Binder substitutions against a Burkholderia DUF1508 protein

The site on this target, a DUF1508 domain-containing protein from Burkholderia, is built mostly from beta strands. Their exposed backbone groups need hydrogen-bond partners, while their side chains mix aromatic rings and valines with histidines, glutamines and charged groups. A binder has to meet the backbone in register and cover the nonpolar patches without stranding the polar groups away from water.

Target sequence: MSALQESFEPSLHVFEQDGGWQWALTVKRASGVGVKVVAFSHQGFAHEADAQAAGQRARTDYVDAVAA

Starting sequence of the 94-residue minibinder: SNYRVVIVIMKPKTIEDGHKEGERLVKEEGADAVAIIFLAKAANGEWNLLVDVILPSGKSVLDIEIAPSKKDVPKALKEAIDLAGELIEELYSQ

In silico complex, binder last:
């Protein structure tokens, strides 16, 4: 059942470009290369820790929304 | 293989900025799809190539291709371009 696979916790990616930090949440694709982004930050962060904390909260929110 | 595709490698400040540029370009160029590719260094030391594919309809998908180290980036870029093609086919088949 494809819906059950999407209930798994997504991976959190924290990355930077030109001194700005961002986050993305990804899930594995059933086939093919790469990982699908299911959520991402809409602003840059000055510090890695801030992006990490925001991404962790978004991951928790994502998991809670799927579990509901 | 029949789509007119514009591929842009850029360095946007945010994912959303890159996406907005892709929305502009797909309309301005009259293309069947735009792929925005940009490289970012992950906190874990890997390199992420973000591949954002946008159609004129507004349909889009964002994927990440991962390069384990900087030396793998050239191969990962080729794979990101191939990935963009797969995503375009997927979006048009929906």
């Amino acid at each position: 059942m494809s819906a059950l696979q999407e209930s798994f916790e997504p991976s959190l990616h924290v990355f930077e470009q030109d001194g700005g930090w961002q986050w993305a949440l990804t899930v594995k694709r059933a086939s093919g290369v790469g990982v699908k982004v299911v959520a991402f930050s809409h602003q840059g962060f000055a510090h890695e820790a801030d992006a990490q904390a925001a991404g962790q909260r978004a991951r928790t929110d994502y998991v809670d929304a799927v579990a509901a | 293989s029949n789509y007119r595709v514009v591929i842009v490698i850029m360095k946007p400040k945010t994912i959303e900025d890159g996406h907005k540029e892709g929305e502009r370009l797909v309309k301005e160029e009259g293309a069947d799809a735009v792929a925005i590719i940009f490289l970012a260094k992950a906190a874990n030391g890997e390199w992420n190539l973000l591949v954002d594919v946008i159609l004129p309809s507004g349909k889009s998908v964002l994927d990440i291709e991962i390069a384990p180290s900087k030396k793998d980036v050239p191969k990962a870029l080729k794979e990101a371009i191939d990935l963009a093609g797969e995503l375009i086919e997927e979006l048009y088949s929906q």

Every complex described here is a computed model, and every outcome is a prediction drawn from those models, with nothing measured.

In the starting design, binder K41 in strand 2 and A43 in the following loop pair with the backbone of target E16 and V14. In strand 4, binder L62 and I64 pair with target V37 and V35. The binder's first helix lies against target F40 and H42, and its second reaches target R29 and V33. Each variant is made from the running best and compared with it, beginning with this design.

I64G is predicted to be very harmful. The isoleucine in binder strand 4 rests against target T26 and V37 while its backbone bonds to V35, and with glycine the complex cannot be modelled reliably. Glycine can still make backbone hydrogen bonds, so the likely costs are the missing side chain and a more flexible strand.

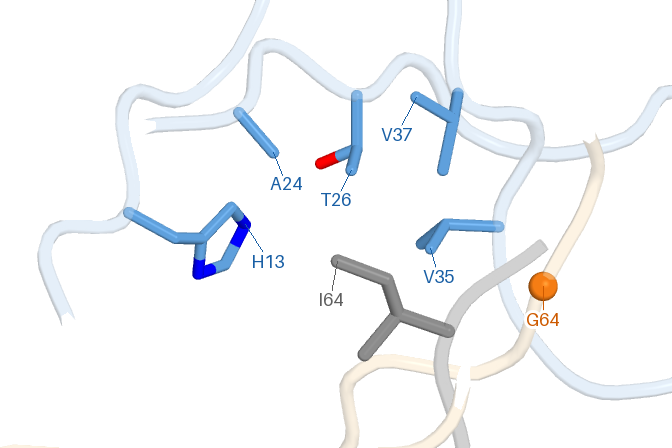
I64G near target H13, T26, V35 and V37, with the old side chain gray, the new one orange and target residues blue. Each close-up shows one of several predicted models, with close polar atoms joined by dashes; the text goes by what most predictions agree on, which may be fewer bonds.

With L62E, predicted affinity falls sharply. Binder L62, in the same strand, covers target V37 and F40, and the variant has no dependable placement on the target. A plausible cause is the carboxylate, which would have to shed water beside two nonpolar side chains that offer nothing in return.

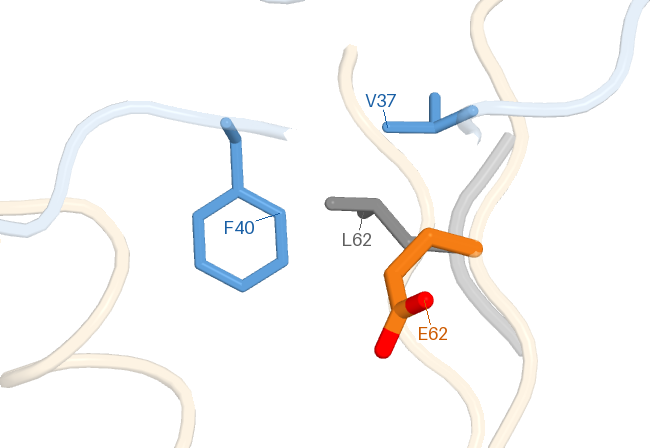
L62E beside target V37 and F40.

E16D raises predicted affinity greatly and becomes the running best. In binder helix 1, the glutamate hydrogen-bonds to target H42; aspartate, one methylene shorter, keeps that bond and also lies against the histidine. Elsewhere, binder K11 gains contact with target Q17 and binder I64 with target H13, while binder K13 loses its hydrogen bond to target Q22 and binder I15 leaves target F15. The shorter side chain may let the binder seat itself more favorably.

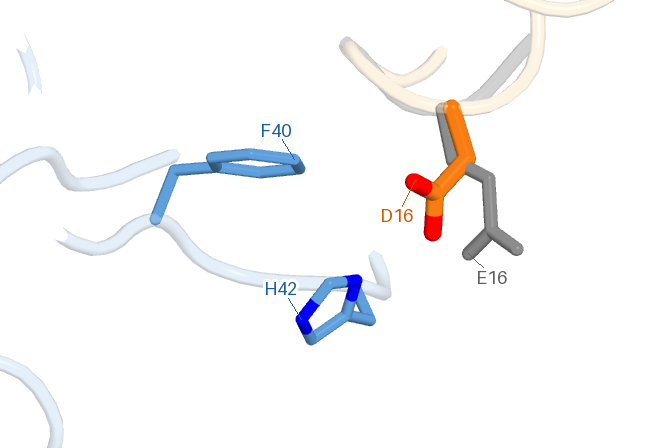
E16D with target F40 and H42.

F38M+D63R brings a large fall in predicted affinity. Binder F38 in strand 2 only grazes target Q17, whereas binder D63 in strand 4 forms a salt bridge with target R29 and touches V35. The variant gives no trustworthy complex. Replacing that bridge with two neighboring positive charges is a reasonable suspect, although the substitutions are not separated here.

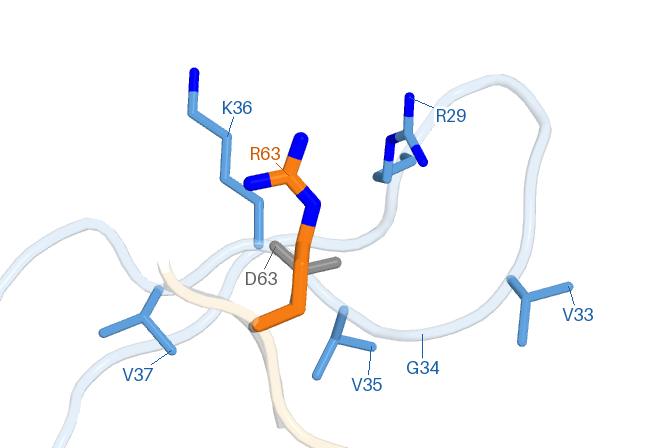
D63R near target R29, V35 and K36.

D16L+L39F is predicted to be harmless but no gain, so the running best stands. Leucine in binder helix 1 trades the hydrogen bond to target H42 for nonpolar contact with F40 and H42. In strand 2, binder residue 39 loses its backbone hydrogen bond to target Q17. Binder I15 also regains target F15, and binder L83 leaves target V33. The added packing may offset the lost bonds.

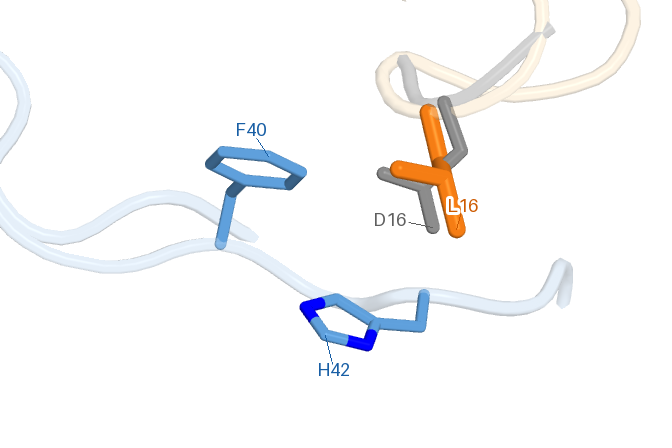
D16L with target F40 and H42.

For I15V+E90R, the prediction is strongly harmful. Binder I15 in helix 1 contacts target F40 and bonds through its backbone to Q22, and binder E90 in helix 2 pairs with target R29. No reliable arrangement emerges after the change. Charge reversal beside the target arginine could be responsible, but the smaller valine is not tested alone.

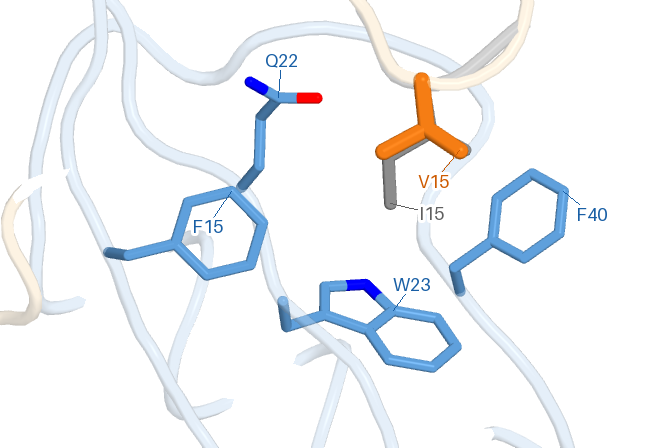
I15V among target F15, Q22, W23 and F40.

A43E+I64V+E90I lowers predicted affinity steeply. Binder A43 sits in a loop against target V14 and E48, so glutamate would put one acid near another. Valine shortens the binder side chain that reaches target H13, T26 and V37, and isoleucine at binder position 90 removes a salt bridge to target R29. Any of these could contribute, and the modelled complex is too uncertain to tell them apart.

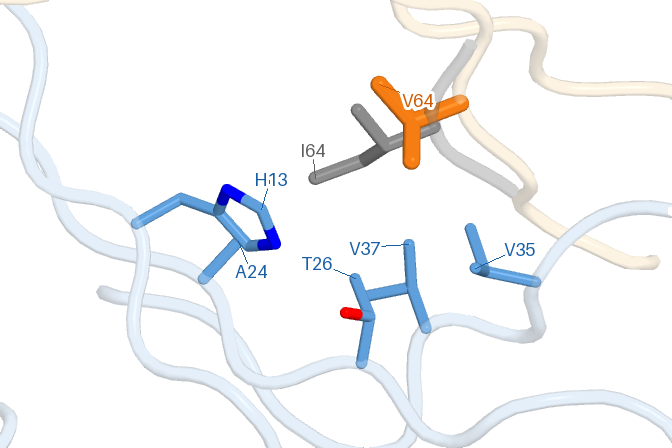
I64V facing target H13, T26, V35 and V37.

A40I is predicted to do great harm. The alanine in binder strand 2 sets its methyl group against target F15, next to the backbone pairing made by binder K41. With isoleucine, the binder finds no convincing position. There is probably too little room for a branched side chain where the two backbones come so close.

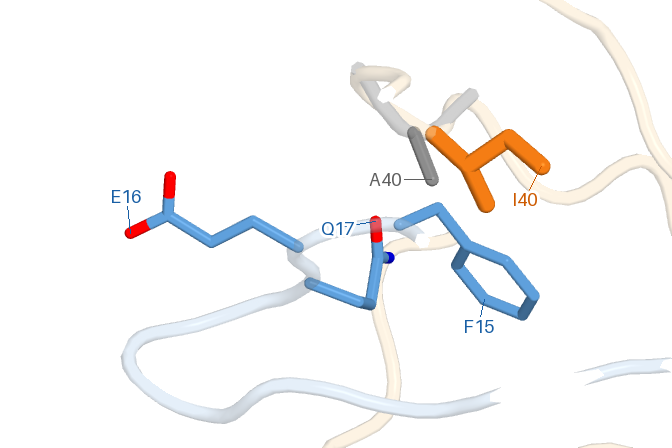
A40I beside target F15, E16 and Q17.

With L39I+V61E, predicted affinity rises, and both substitutions enter the running best. Binder residue 39 keeps its backbone hydrogen bond to target Q17. In strand 4, binder V61 hardly reaches target R29, but glutamate forms a salt bridge with it and lies along K36. Binder K13 also recovers its backbone bond to target Q22. An acid suits this basic patch and is the more visible explanation, though the isoleucine may share the credit.

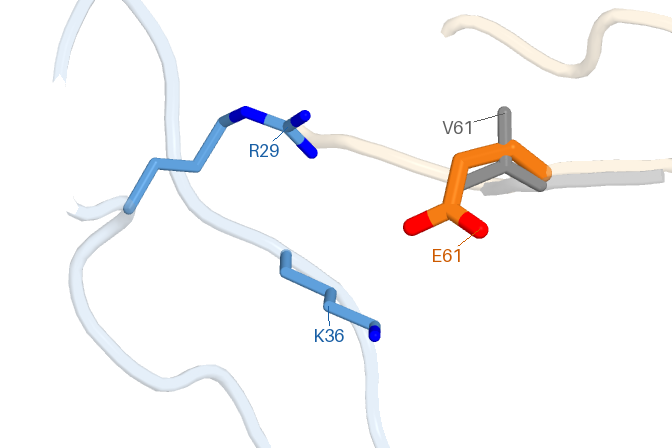
V61E with target R29 and K36.

K11I+I64R is predicted to be highly harmful. In a binder loop, residue 11 loses most of its contact with target Q17. Arginine at binder position 64 keeps the backbone pairing with target V35 and even hydrogen-bonds to H13, but its packing shifts from V37 to V35. Binder I15 loses its bond to target Q22, while new contacts form with target G19 and K36. The cost of partly burying a charge may outweigh these additions.

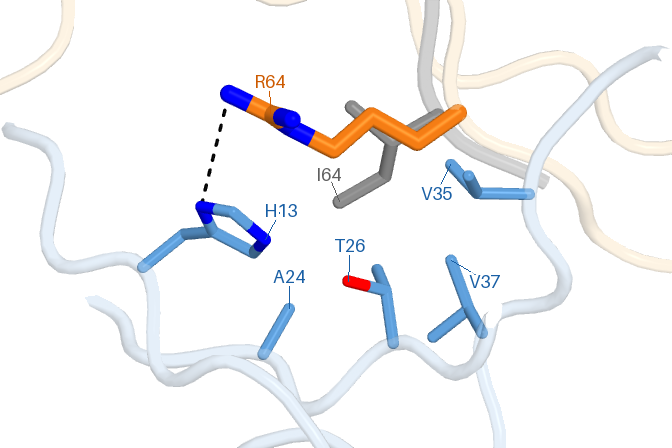
I64R near target H13, T26, V35 and V37.

Predicted affinity falls with K13E+L50V+E86D. Binder loop residue 13 keeps its backbone bond to target Q22 and adds contact with G19. In strand 3, valine scarcely reaches the target F15 ring that binder L50 covers, and in helix 2, aspartate gives up the faint contact of binder E86 with target G32 and V33. Binder I15 again loses its bond to target Q22. Thinner packing around target F15 is a plausible cause, but it is not isolated.

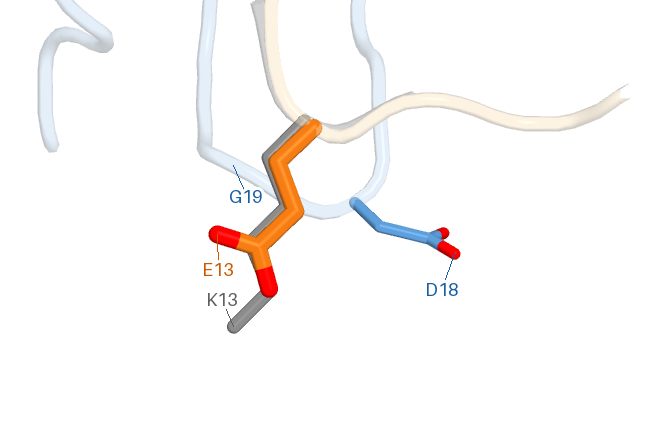
K13E beside target D18 and G19.

F38M+D63F+E65V is predicted to be helpful, and all three substitutions are carried forward. Binder residue 38 remains marginal to target Q17. In strand 4, phenylalanine gives up the salt bridge to target R29 but spreads across R29, V35 and K36, and valine keeps contact with target V33 while losing a hydrogen bond to the G34 backbone. Binder E61 also loses its bridge to target R29, which now pairs with binder E86. Arginine and lysine have long hydrocarbon stems, so the ring may profit from covering them while another acid answers the charge.

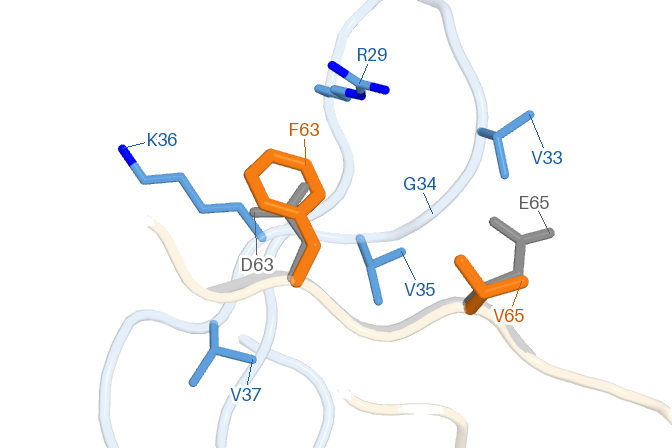
D63F+E65V along target R29, V33, G34, V35 and K36.

A43I+F63Y+I64L makes predicted affinity fall. Isoleucine in the binder loop retains the contacts with target V14 and E48, and tyrosine covers the same target residues as phenylalanine. Leucine at binder position 64 keeps target H13 and T26 but leans on V35 in place of V37. Its different branching, or crowding at binder position 43, could matter; the contacts do not settle which.

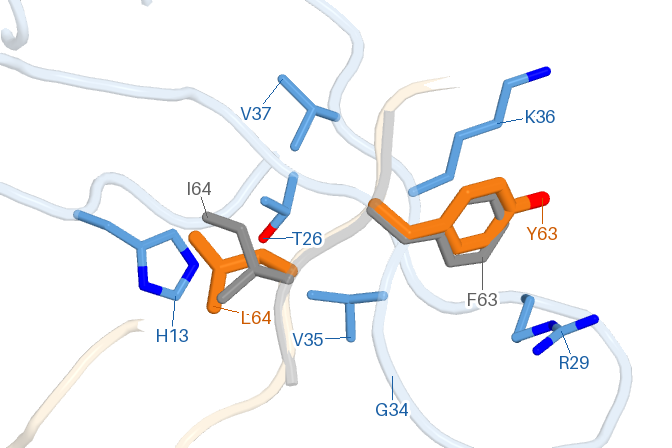
I64L+F63Y with target H13, T26, R29, V35, K36 and V37.

K13H+F63M+I64M leaves predicted affinity about level and is not kept. Histidine in the binder loop makes a backbone bond to target Q22, which the lysine now only skims. Binder M63 covers the same target residues as the ring, and binder M64 holds target H13, T26 and the V35 backbone without reaching V37. Binder P12 and V65 lose their links to target Q17 and V33, respectively. Flexible nonpolar side chains appear adequate at both strand positions, at least in this combination.

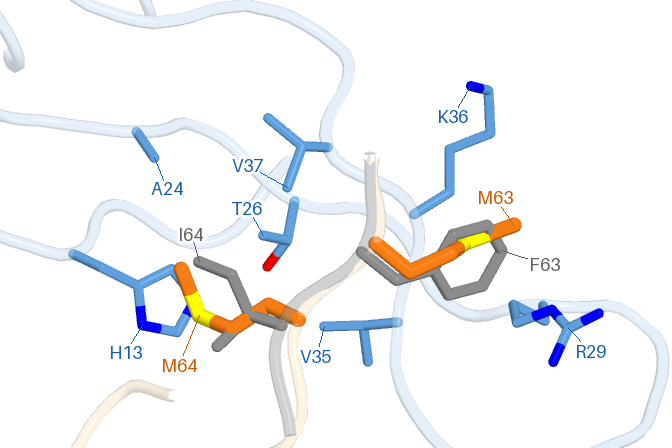
I64M+F63M with target H13, T26, R29, V35, K36 and V37.

I15V+F63Y is predicted to be harmless, and the running best is unchanged. Valine in binder helix 1 keeps target F40 and adds contact with F15 and a backbone bond to Q22. Tyrosine again lies over target R29, V35 and K36, while binder P12 and A40 loosen their hold on target Q17. This tolerance suggests that the earlier losses involving these substitutions owe more to their partners, although I15V is now in a different background.

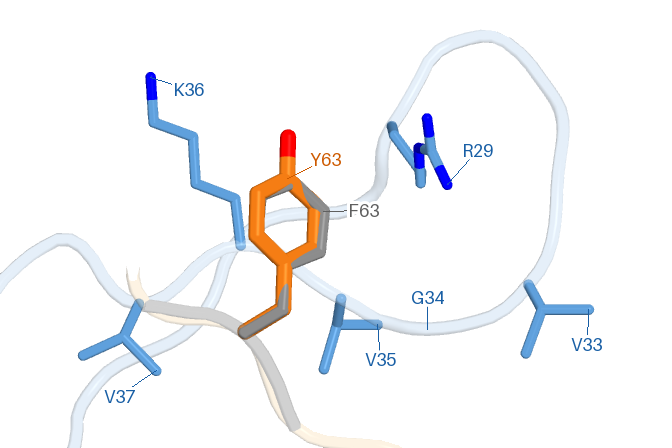
F63Y over target R29, V35 and K36.

With P12Q+L62Q+E90D, predicted affinity hardly moves, and nothing is carried forward. Binder loop residue 12 adds a backbone bond to target Q22 alongside that to Q17, and binder residue 90 has no stable target contact before or after. Glutamine at binder position 62 keeps both backbone pairing and side-chain contact with target V37 but loses F40. Set beside L62E, this suggests that the position accepts a neutral polar group much more readily than a charge, with the caveat that other residues differ too.

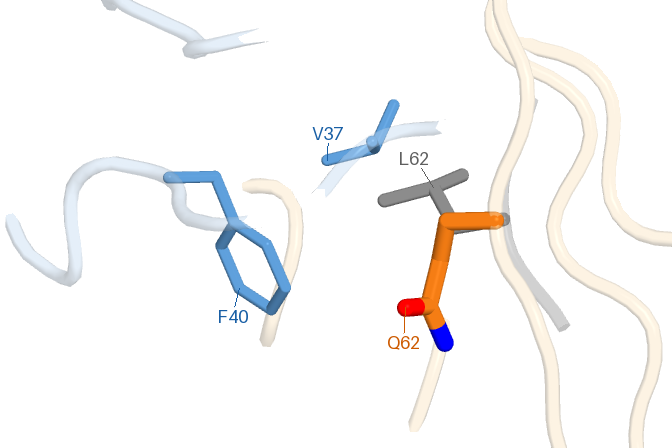
L62Q beside target V37 and F40.

P12H+I39T+F63W is predicted to be harmless without displacing the running best. The backbone bond from binder residue 12 moves from target Q17 to D18, and binder residue 39 loses its slight contact with target Q17. Tryptophan extends the coverage of target R29, V35 and K36 to G34. Binder K13 gains contacts with target D18 and G19, while binder T14 leaves target Q43. The larger ring seems to fit, with no net benefit in this company.

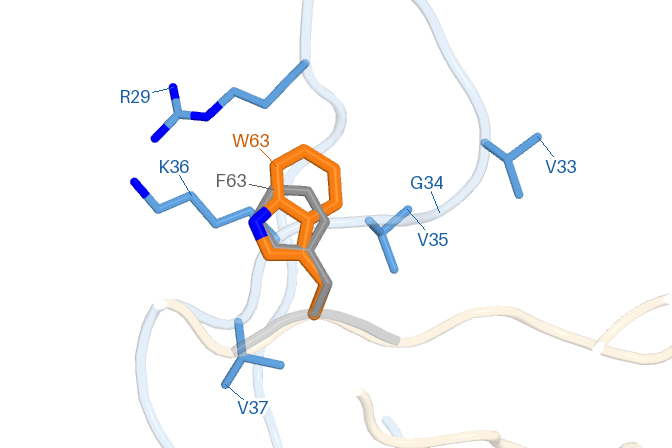
F63W over target R29, G34, V35 and K36.

The best design overall carries E16D+F38M+L39I+V61E+D63F+E65V. Its predicted affinity is far above that of the start, and its interface is modelled with confidence.

Final sequence: SNYRVVIVIMKPKTIDDGHKEGERLVKEEGADAVAIIMIAKAANGEWNLLVDVILPSGKSELFIVIAPSKKDVPKALKEAIDLAGELIEELYSQ

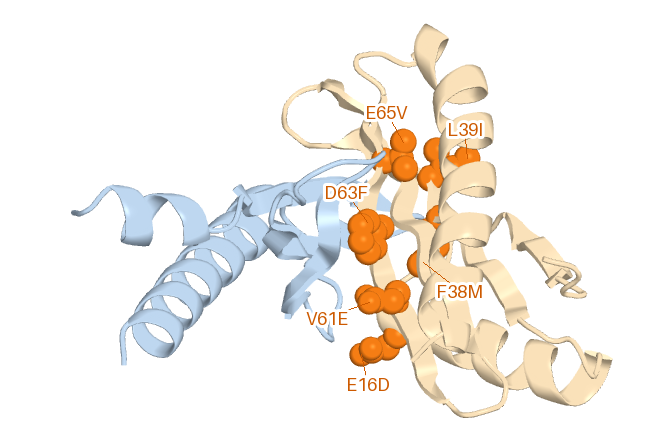
The whole final complex, with the target pale blue, the binder pale orange and side chains that differ from the start as orange spheres.

The predictions favor a binder that pairs with the target backbone in two places: binder K41 and A43 with target E16 and V14, and binder L62 and I64 with target V37 and V35. Around target F15, they favor a small alanine at binder position 40 and, less certainly, a full-length leucine at 50. Alanine is also the safest choice at binder position 43, since both larger replacements occur in losing combinations. Binder position 64 is best served by isoleucine against target H13, T26 and V37, with methionine tolerated, and binder position 62 by an uncharged side chain such as leucine or glutamine.

At binder position 16, aspartate against target H42 gives the only predicted gain traceable to one substitution, although leucine holds level in a pair. Beside it, isoleucine or valine at binder position 15 covers target F40. Binder position 63 accepts an aromatic ring or methionine across target R29, V35 and K36, and every running best keeps an acid paired with target R29. The predictions argue most directly against glycine at binder position 64, negative charge at 62 and branched bulk at 40. On the weaker evidence of combined substitutions, they also disfavor arginine at binder positions 63, 64 and 90.